A phenylalanine on a helix is the most distinctive residue of this site on carbon monoxide dehydrogenase subunit G from Actinomycetes. Leucines and alanines lie near it, with lysines and arginines around them. All structures and outcomes here were computed, so the effect of each sequence change is a prediction and not a measurement.

Target sequence, possibly one domain of the protein: MVQVQRTISVQRPVPAVVHYLRDFAQTEHWDPGTLSCVRLDEGPVQVGSRWRNVSRFRGKETELIYELVRSEPERLVFVGKNKTATSTDDLSFSSSPDGGVITYRATIVFHGLAKLAGPFLKREFEKLGDAVVEAMPKALGDIPA

Starting binder, a 66-residue minibinder: DIDLDADDEEALADIAELVIDAYEDGEDEDKDTIKKTIRIILRYFRKNGKFNSKLVQKLLEILESN

Structure prediction before any mutation:
């Protein structure tokens, strides 16, 4: 199991930030590791909505199917799965005088043989977390307030 | 007990490359953890008849190093 947590300050109101981030397809803009993220169902985004996410990690493309499992005014939780891993992306939001603060907790559980990888992947996931800290405020700076 | 299919063989090869990279970095990696993981990987390759790859030869070289 690998866990990474980051705190991200943004200059946008929390409701606007949550509305933008509820659509997991936006990972194409705020997650440098994501190559594509395509919605799999129709209608408004709601709990149960799903996306096919393709990301690049260590030179290899990896696909996960993500589901929005919790959507509240100050909390979003996505769970992504494939054969080898389950990823939980848990985002908490709080208001600040100048906008908002995001606490982003990513937990990755590896299955089967992929469990052997865990001790060797923490540094790589920390680097991905650092990249998100840099990219997410920039992407959010482009949304309508 | 894990039965290997094509996806499992690819995953195991990816893990082996991670372990080799950790060894060659020479940084804070625990050499005992590296070697223990290599022995596990090699046991799966032996069970599945994968003894002659360049990857396996690199793993054996690391096991024999100090």

The binder's first two helices lay against the target's Phe120 and the helical stretch running back to Leu113, while its acidic residues paired with the target's Arg58, Lys60, Lys83 and Arg123. Each mutant was built on, and compared with, the best design so far, called the working design. All swaps were in the binder.

## Mutant 1: D8L, D21M, E27D

Asp8, in helix 1, rested on the target's Leu113, while Asp21 and the loop residue Glu27 formed salt bridges with target Arg58 and Arg123. Predicted binding was weaker, and the starting design stayed. None of the new side chains held a steady contact. Methionine has no charge and aspartate reaches less far than glutamate, which may explain the lost bridges.

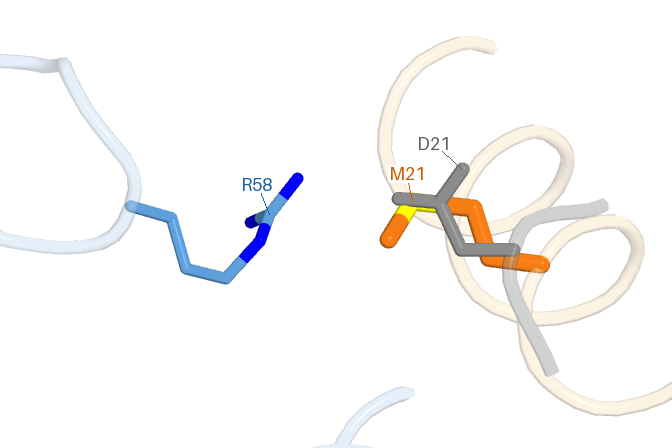
D21M beside target Arg58, with the old side chain gray, the new one orange and the target blue. Each close-up shows one of several predicted models, with close polar atoms joined by dashes; the text goes by what most predictions agree on, which may be fewer bonds.

## Mutant 2: I2Y, L12M, L18N, Y44I

Ile2 grazed the target's Leu113, which Leu12 and Tyr44 packed against, and Leu18 sat among target Arg58, Ala117, Phe120 and Leu121. The mutant underperformed in silico and was dropped. It had no reliable pose. A polar asparagine in Leu18's largely nonpolar niche was one plausible cause.

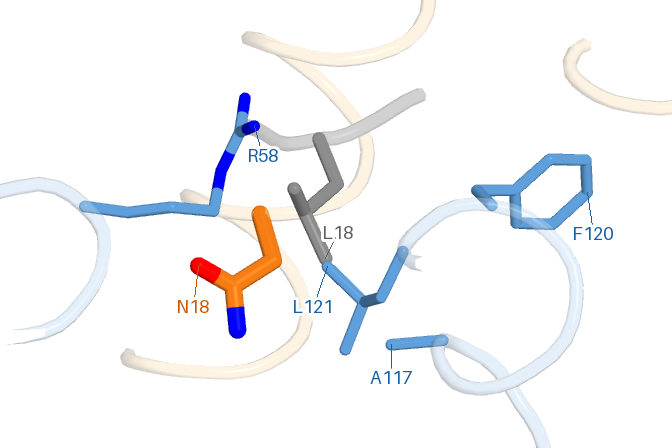
L18N with target Arg58, Ala117, Phe120 and Leu121.

## Mutant 3: I15T, T33I

Ile15, in helix 1, lay on the target's Leu116 and Ala117, and Thr33, in helix 2, only brushed Phe120. The pair was predicted to bind better and became the working design. Thr15 kept the same partners, and Ile33 packed against Phe120, probably a better surface for the ring. Binder Ala11 gained target Ala114 and Asp25 bridged to Arg123, although Ala22 slipped away from Phe120.

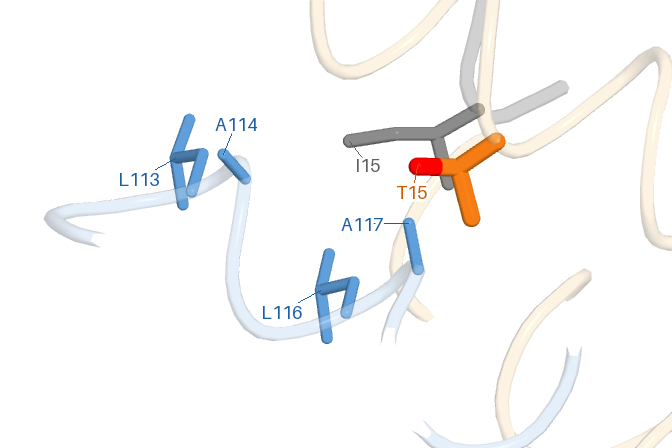
I15T with target Leu113, Ala114, Leu116 and Ala117.

## Mutant 4: A11I, A22N

Both alanines were in helix 1, Ala11 against the target's Ala114 and Ala22 at the fringe of Phe120. Predicted binding was stronger, and both swaps were kept. Ile11 spanned target Thr84, Leu113 and Ala114, apparently filling space that alanine had left open. Asn22 leaned on Phe120 and hydrogen-bonded to its backbone, and binder Glu10 regained a salt bridge with target Lys60.

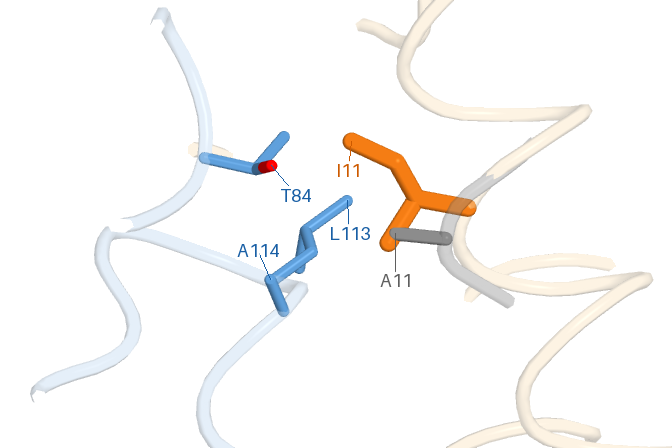
A11I with target Thr84, Leu113 and Ala114.

## Mutant 5: L12K, E27D, Y44F

Leu12 and Tyr44 both covered the target's Leu113, and Glu27 paired with Arg123. This combination was predicted to bind far worse and was discarded. No dependable pose emerged, perhaps because lysine brought a charge to a nonpolar contact.

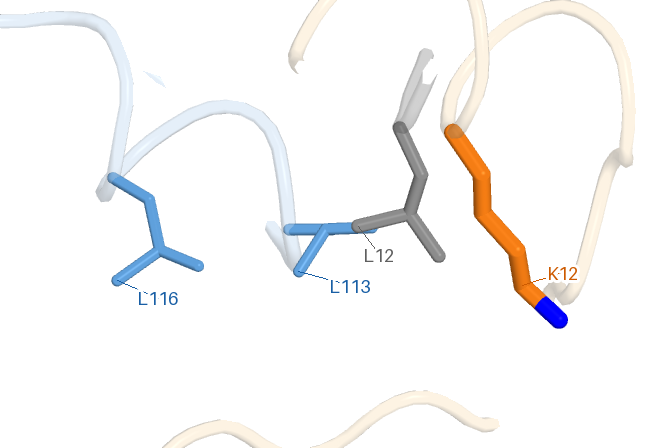
L12K near target Leu113 and Leu116.

## Mutant 6: E10K, N22K

Glu10 bridged to the target's Lys60, and Asn22 held the backbone of Phe120. Predicted binding was essentially unchanged, so the working design stood. Lys10 put a like charge near Lys60, but binder Glu17 took over the bridge. Lys22 stayed on Phe120 and paired with target Glu124. Gains and losses may have cancelled.

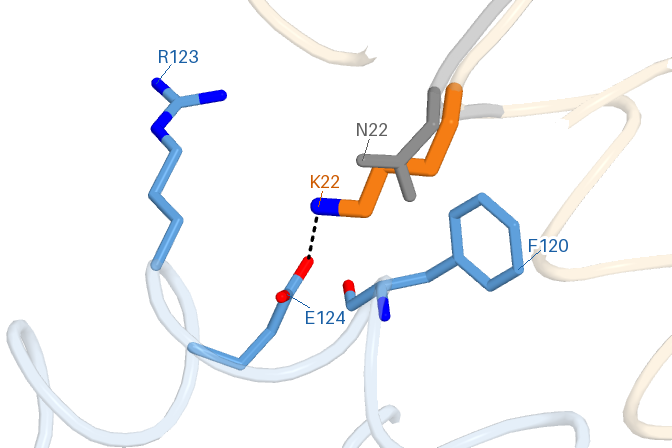
N22K with target Phe120, Arg123 and Glu124.

## Mutant 7: I11E, D14W, D25G

Ile11 packed on the target's Thr84, Leu113 and Ala114, while Asp14 and Asp25 bridged to Lys60 and Arg123. The mutant underperformed badly in silico and was set aside. Glu11 only skimmed its neighbours, Gly25 held nothing, and binder Glu10 lost Lys60. Trp14 spread over target Phe57, Arg58, Lys60 and Leu121, but that apparently could not repay the lost packing and charge pairs.

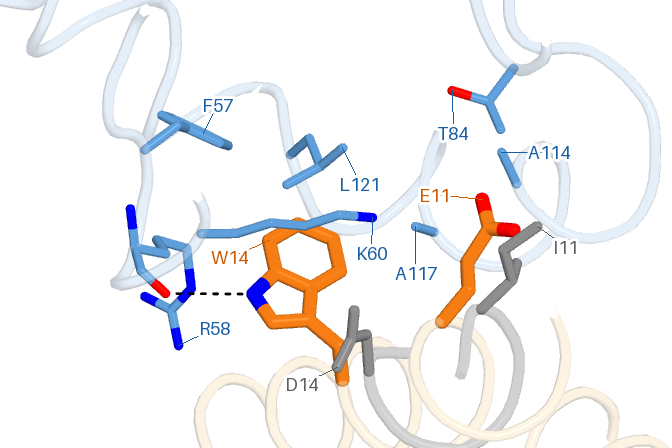
D14W and I11E with target Phe57, Arg58, Lys60, Thr84, Ala114, Ala117 and Leu121.

## Mutant 8: L12W, L18Y, I33Y

Leu12 touched the target's Leu113, Leu18 filled its niche beside Phe120, and Ile33 by now rested on Pro119. Predicted binding fell steeply, and nothing was kept. The mutant could not be placed with confidence. Three bulky aromatics may have overcrowded a face fitted with smaller side chains.

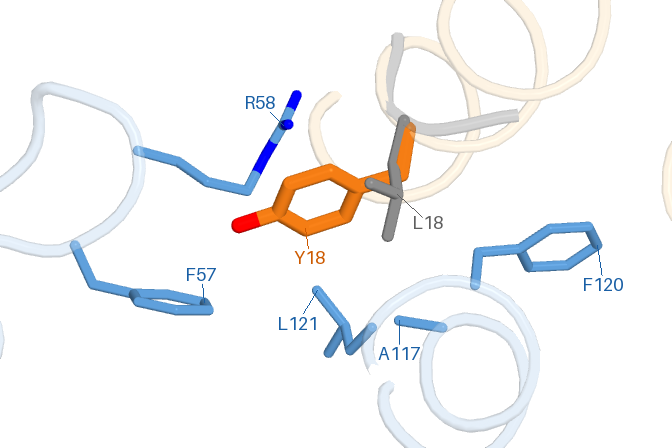
L18Y laid onto the earlier design's pose, with target Phe57, Arg58, Ala117, Phe120 and Leu121.

## Mutant 9: D7E, I11M

Asp7 paired with the target's Lys83, and Ile11 lay across Thr84, Leu113 and Ala114. These swaps were expected to hurt and were not adopted. Glu7 kept the bridge, but Met11 missed Thr84. Farther along the binder, Asp21 lost its bridge and Asn22 its hydrogen bond. Flexible methionine may have seated the helix less well than branched isoleucine.

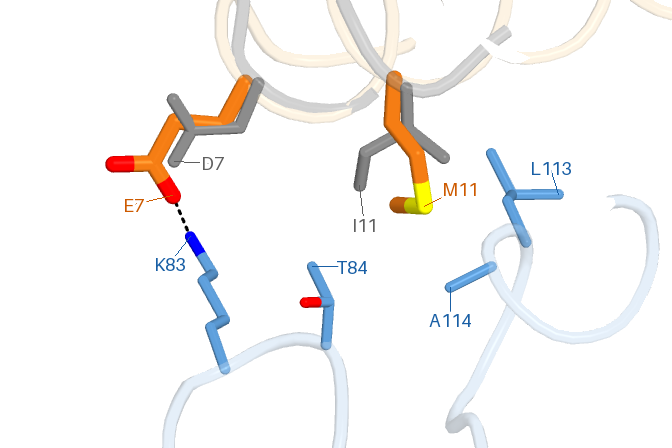
I11M and D7E with target Lys83, Thr84, Leu113 and Ala114.

## Mutant 10: N22D, E27W

Asn22 hydrogen-bonded to the target's Phe120, and Glu27 bridged to Arg123. The pair was predicted to bind worse, leaving the working design in place. Asp22 still touched Phe120 but, lacking a donor, made no hydrogen bond. Trp27 lay against Arg123, and binder Leu18 lost target Ala117, so the large ring may have nudged the binder aside.

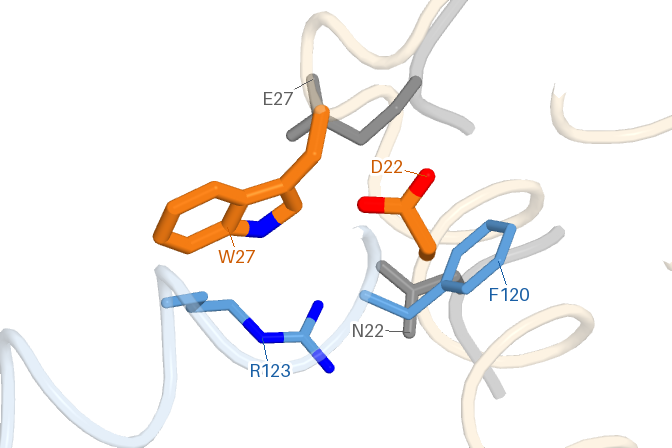
N22D and E27W with target Phe120 and Arg123.

## Mutant 11: N22D, I34M

Asn22 and the helix 2 residue Ile34 both contacted the target's Phe120. In silico the mutant performed about as well as the working design, which was retained. Asp22 again lacked the hydrogen bond, Met34 barely reached the ring, and binder Leu18 lost it. The hydrogen bond thus seemed dispensable, casting suspicion on E27W in mutant 10.

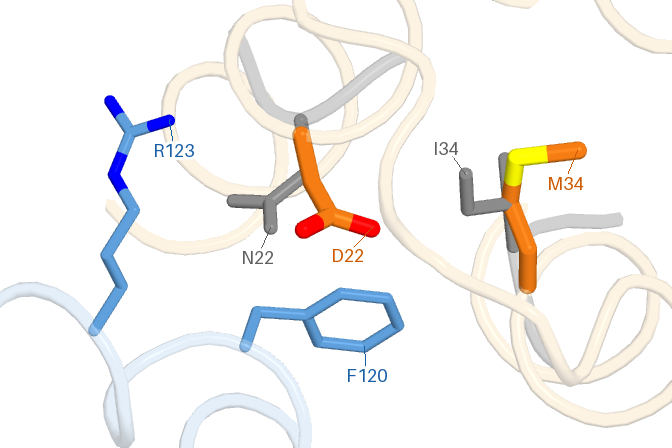
N22D and I34M with target Phe120 and Arg123.

## Mutant 12: E10D, L12R

Glu10 paired with the target's Lys60, and Leu12 packed against Leu113. Predicted binding was much weaker, and both swaps were dropped. The pose was again uncertain. Since even a charge reversal at position 10 had been tolerated in mutant 6, arginine at the nonpolar position 12 was the likelier cause.

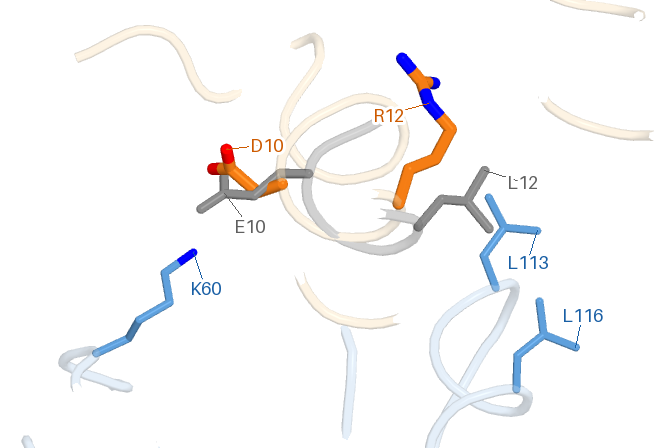
L12R and E10D laid onto the earlier design's pose, with target Lys60, Leu113 and Leu116.

## Mutant 13: L18V, Y44F

Leu18 contacted the target's Arg58, Ala117, Phe120 and Leu121, and Tyr44 lay on Leu113. The mutant underperformed in silico and was not kept. Both new residues retained those partners, but binder Leu12 lost Leu113, Ile33 lost Pro119, and Glu17 replaced Glu10 at Lys60. The shorter valine may have shifted the fit.

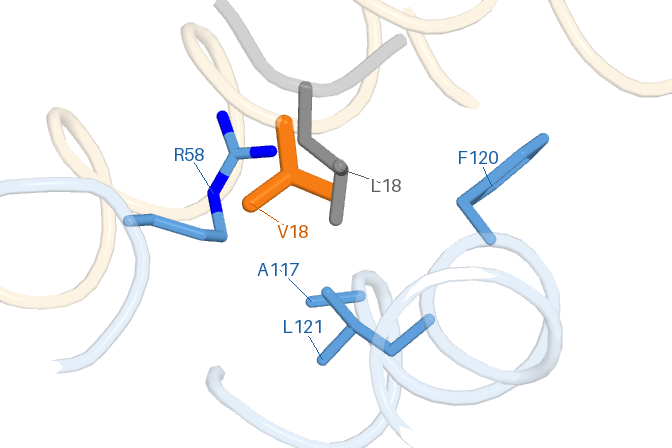
L18V with target Arg58, Ala117, Phe120 and Leu121.

## Mutant 14: D7E, E9I, E27V, I34M

Asp7 and Glu27 bridged to the target's Lys83 and Arg123, Ile34 packed against Phe120, and Glu9 had no lasting partner. Together the swaps were expected to help, and all four entered the working design. Glu7 and Met34 kept the old partners, Ile9 made no steady contact, and Val27 traded the bridge for packing on Arg123. Binder Ile11 lost Thr84 and Asn22 stopped packing on Phe120, so the contacts offered no clear explanation.

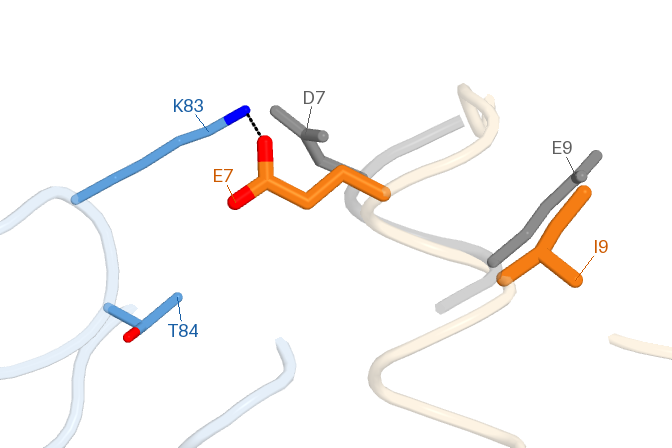
D7E and E9I near target Lys83 and Thr84.

## Mutant 15: D8L, I11T

Asp8 touched the target's Leu113, and Ile11 covered Leu113 and Ala114. Predicted binding weakened, so neither swap stayed. Both new residues kept those partners, and binder Thr37 gained target Leu116. Threonine may have offered too little nonpolar surface, though D8L had also appeared in an earlier weaker prediction.

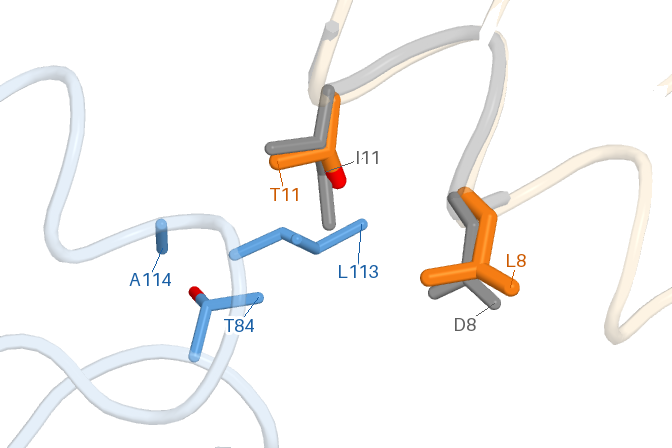
I11T and D8L with target Thr84, Leu113 and Ala114.

## Mutant 16: E17D, I33M

Glu17 grazed the target's Arg58, and Ile33 rested on Pro119. The swaps made little difference to predicted binding and were not carried forward. Asp17 remained marginal, and Met33 only brushed Pro119 and Phe120, suggesting that both positions had some latitude.

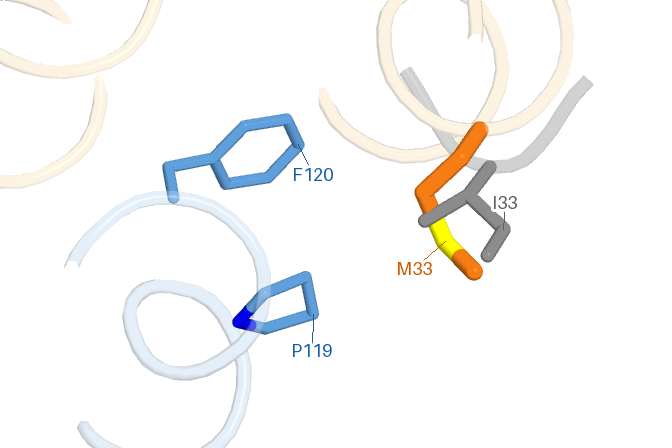
I33M with target Pro119 and Phe120.

## Mutant 17: V19I, E29L, L60R

Val19, in helix 1, and Glu29, in the loop, both packed against the target's Phe120, while binder Leu60, in helix 3, had no steady contact. This mutant outperformed the working design in silico and replaced it. Ile19 and Leu29 stayed on Phe120, Arg60 remained unengaged, and binder Thr37 gained target Leu116. More hydrocarbon and less charge around the ring probably helped, although no swap was tested alone.

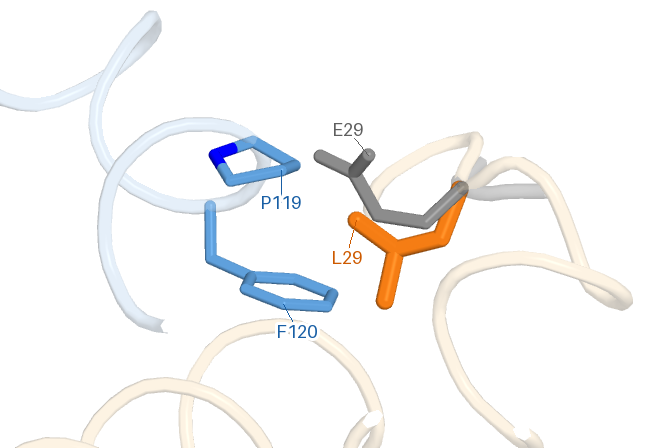
E29L with target Pro119 and Phe120.

## Mutant 18: D1S, I40T, Y44L, F45L

In helix 2, Ile40 lay on the target's Leu116 and Tyr44 on Leu113, whereas Asp1 and Phe45 had no stable target contact. Predicted binding held level, and the working design was unchanged. Thr40 kept Leu116, Leu44 hardly reached Leu113, and binder Asp14 added packing on target Lys60. This end of helix 2 seemed to tolerate smaller side chains.

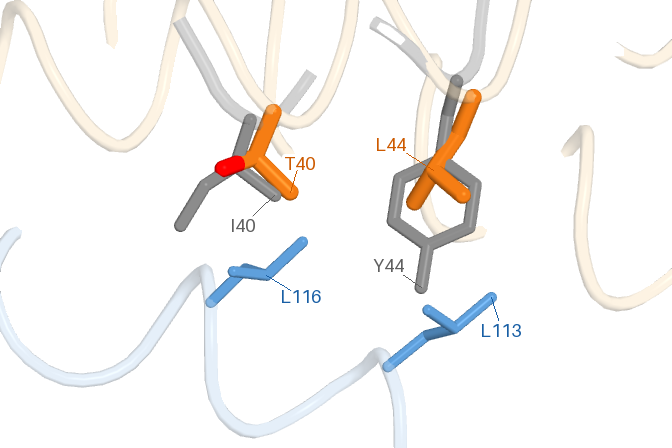
I40T and Y44L with target Leu113 and Leu116.

## Mutant 19: D14E, D21W, T37I

Asp14 and Asp21 bridged to the target's Lys60 and Arg58, and Thr37 touched Leu116 and Phe120. The mutant was predicted to bind worse and was dropped. Glu14 kept its bridge and Ile37 added target Pro119, but Trp21 left Arg58 for Glu124, and binder Leu18 lost Ala117. Losing the Arg58 pair, as in mutant 1, may have outweighed the extra packing.

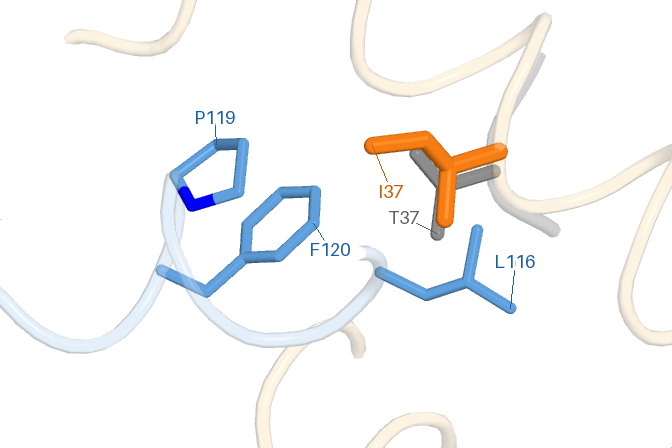
T37I with target Leu116, Pro119 and Phe120.

## The overall best design

Mutant 17 was the best design, with a confidently modelled interface and far stronger predicted binding than the start. It carried D7E, E9I, A11I, I15T, V19I, A22N, E27V, E29L, T33I, I34M and L60R.

Final sequence: DIDLDAEDIEILADTAELIIDNYEDGVDLDKDIMKKTIRIILRYFRKNGKFNSKLVQKLREILESN

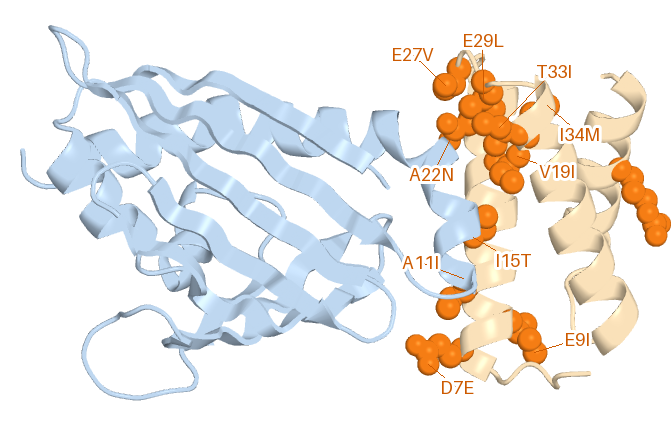
The final complex, with the target pale blue, the binder pale orange and side chains that differ from the start as orange spheres.

## What the target wants

The predictions favored surrounding the target's Phe120 with medium-sized nonpolar side chains, here the binder's Leu18, Ile19, Leu29 and Met34, with Thr37 alongside. At the other end of the patch they favored Ile11 and Leu12 against target Leu113, while a small Thr15 sufficed over Leu116 and Ala117. Around the rim they favored acids: binder Asp21 for target Arg58, Asp25 for Arg123, and Asp14 for Lys60, backed by a more replaceable Glu10. Binder positions 17, 22, 33, 40 and 44 tolerated some variation.

Every mutant that replaced Ile11, Leu12, Leu18 or Asp21 had weaker predicted binding, though each carried other swaps too. The predictions weighed most heavily against mutants that put charges at binder positions 11 or 12, or large aromatics at 12 and 18.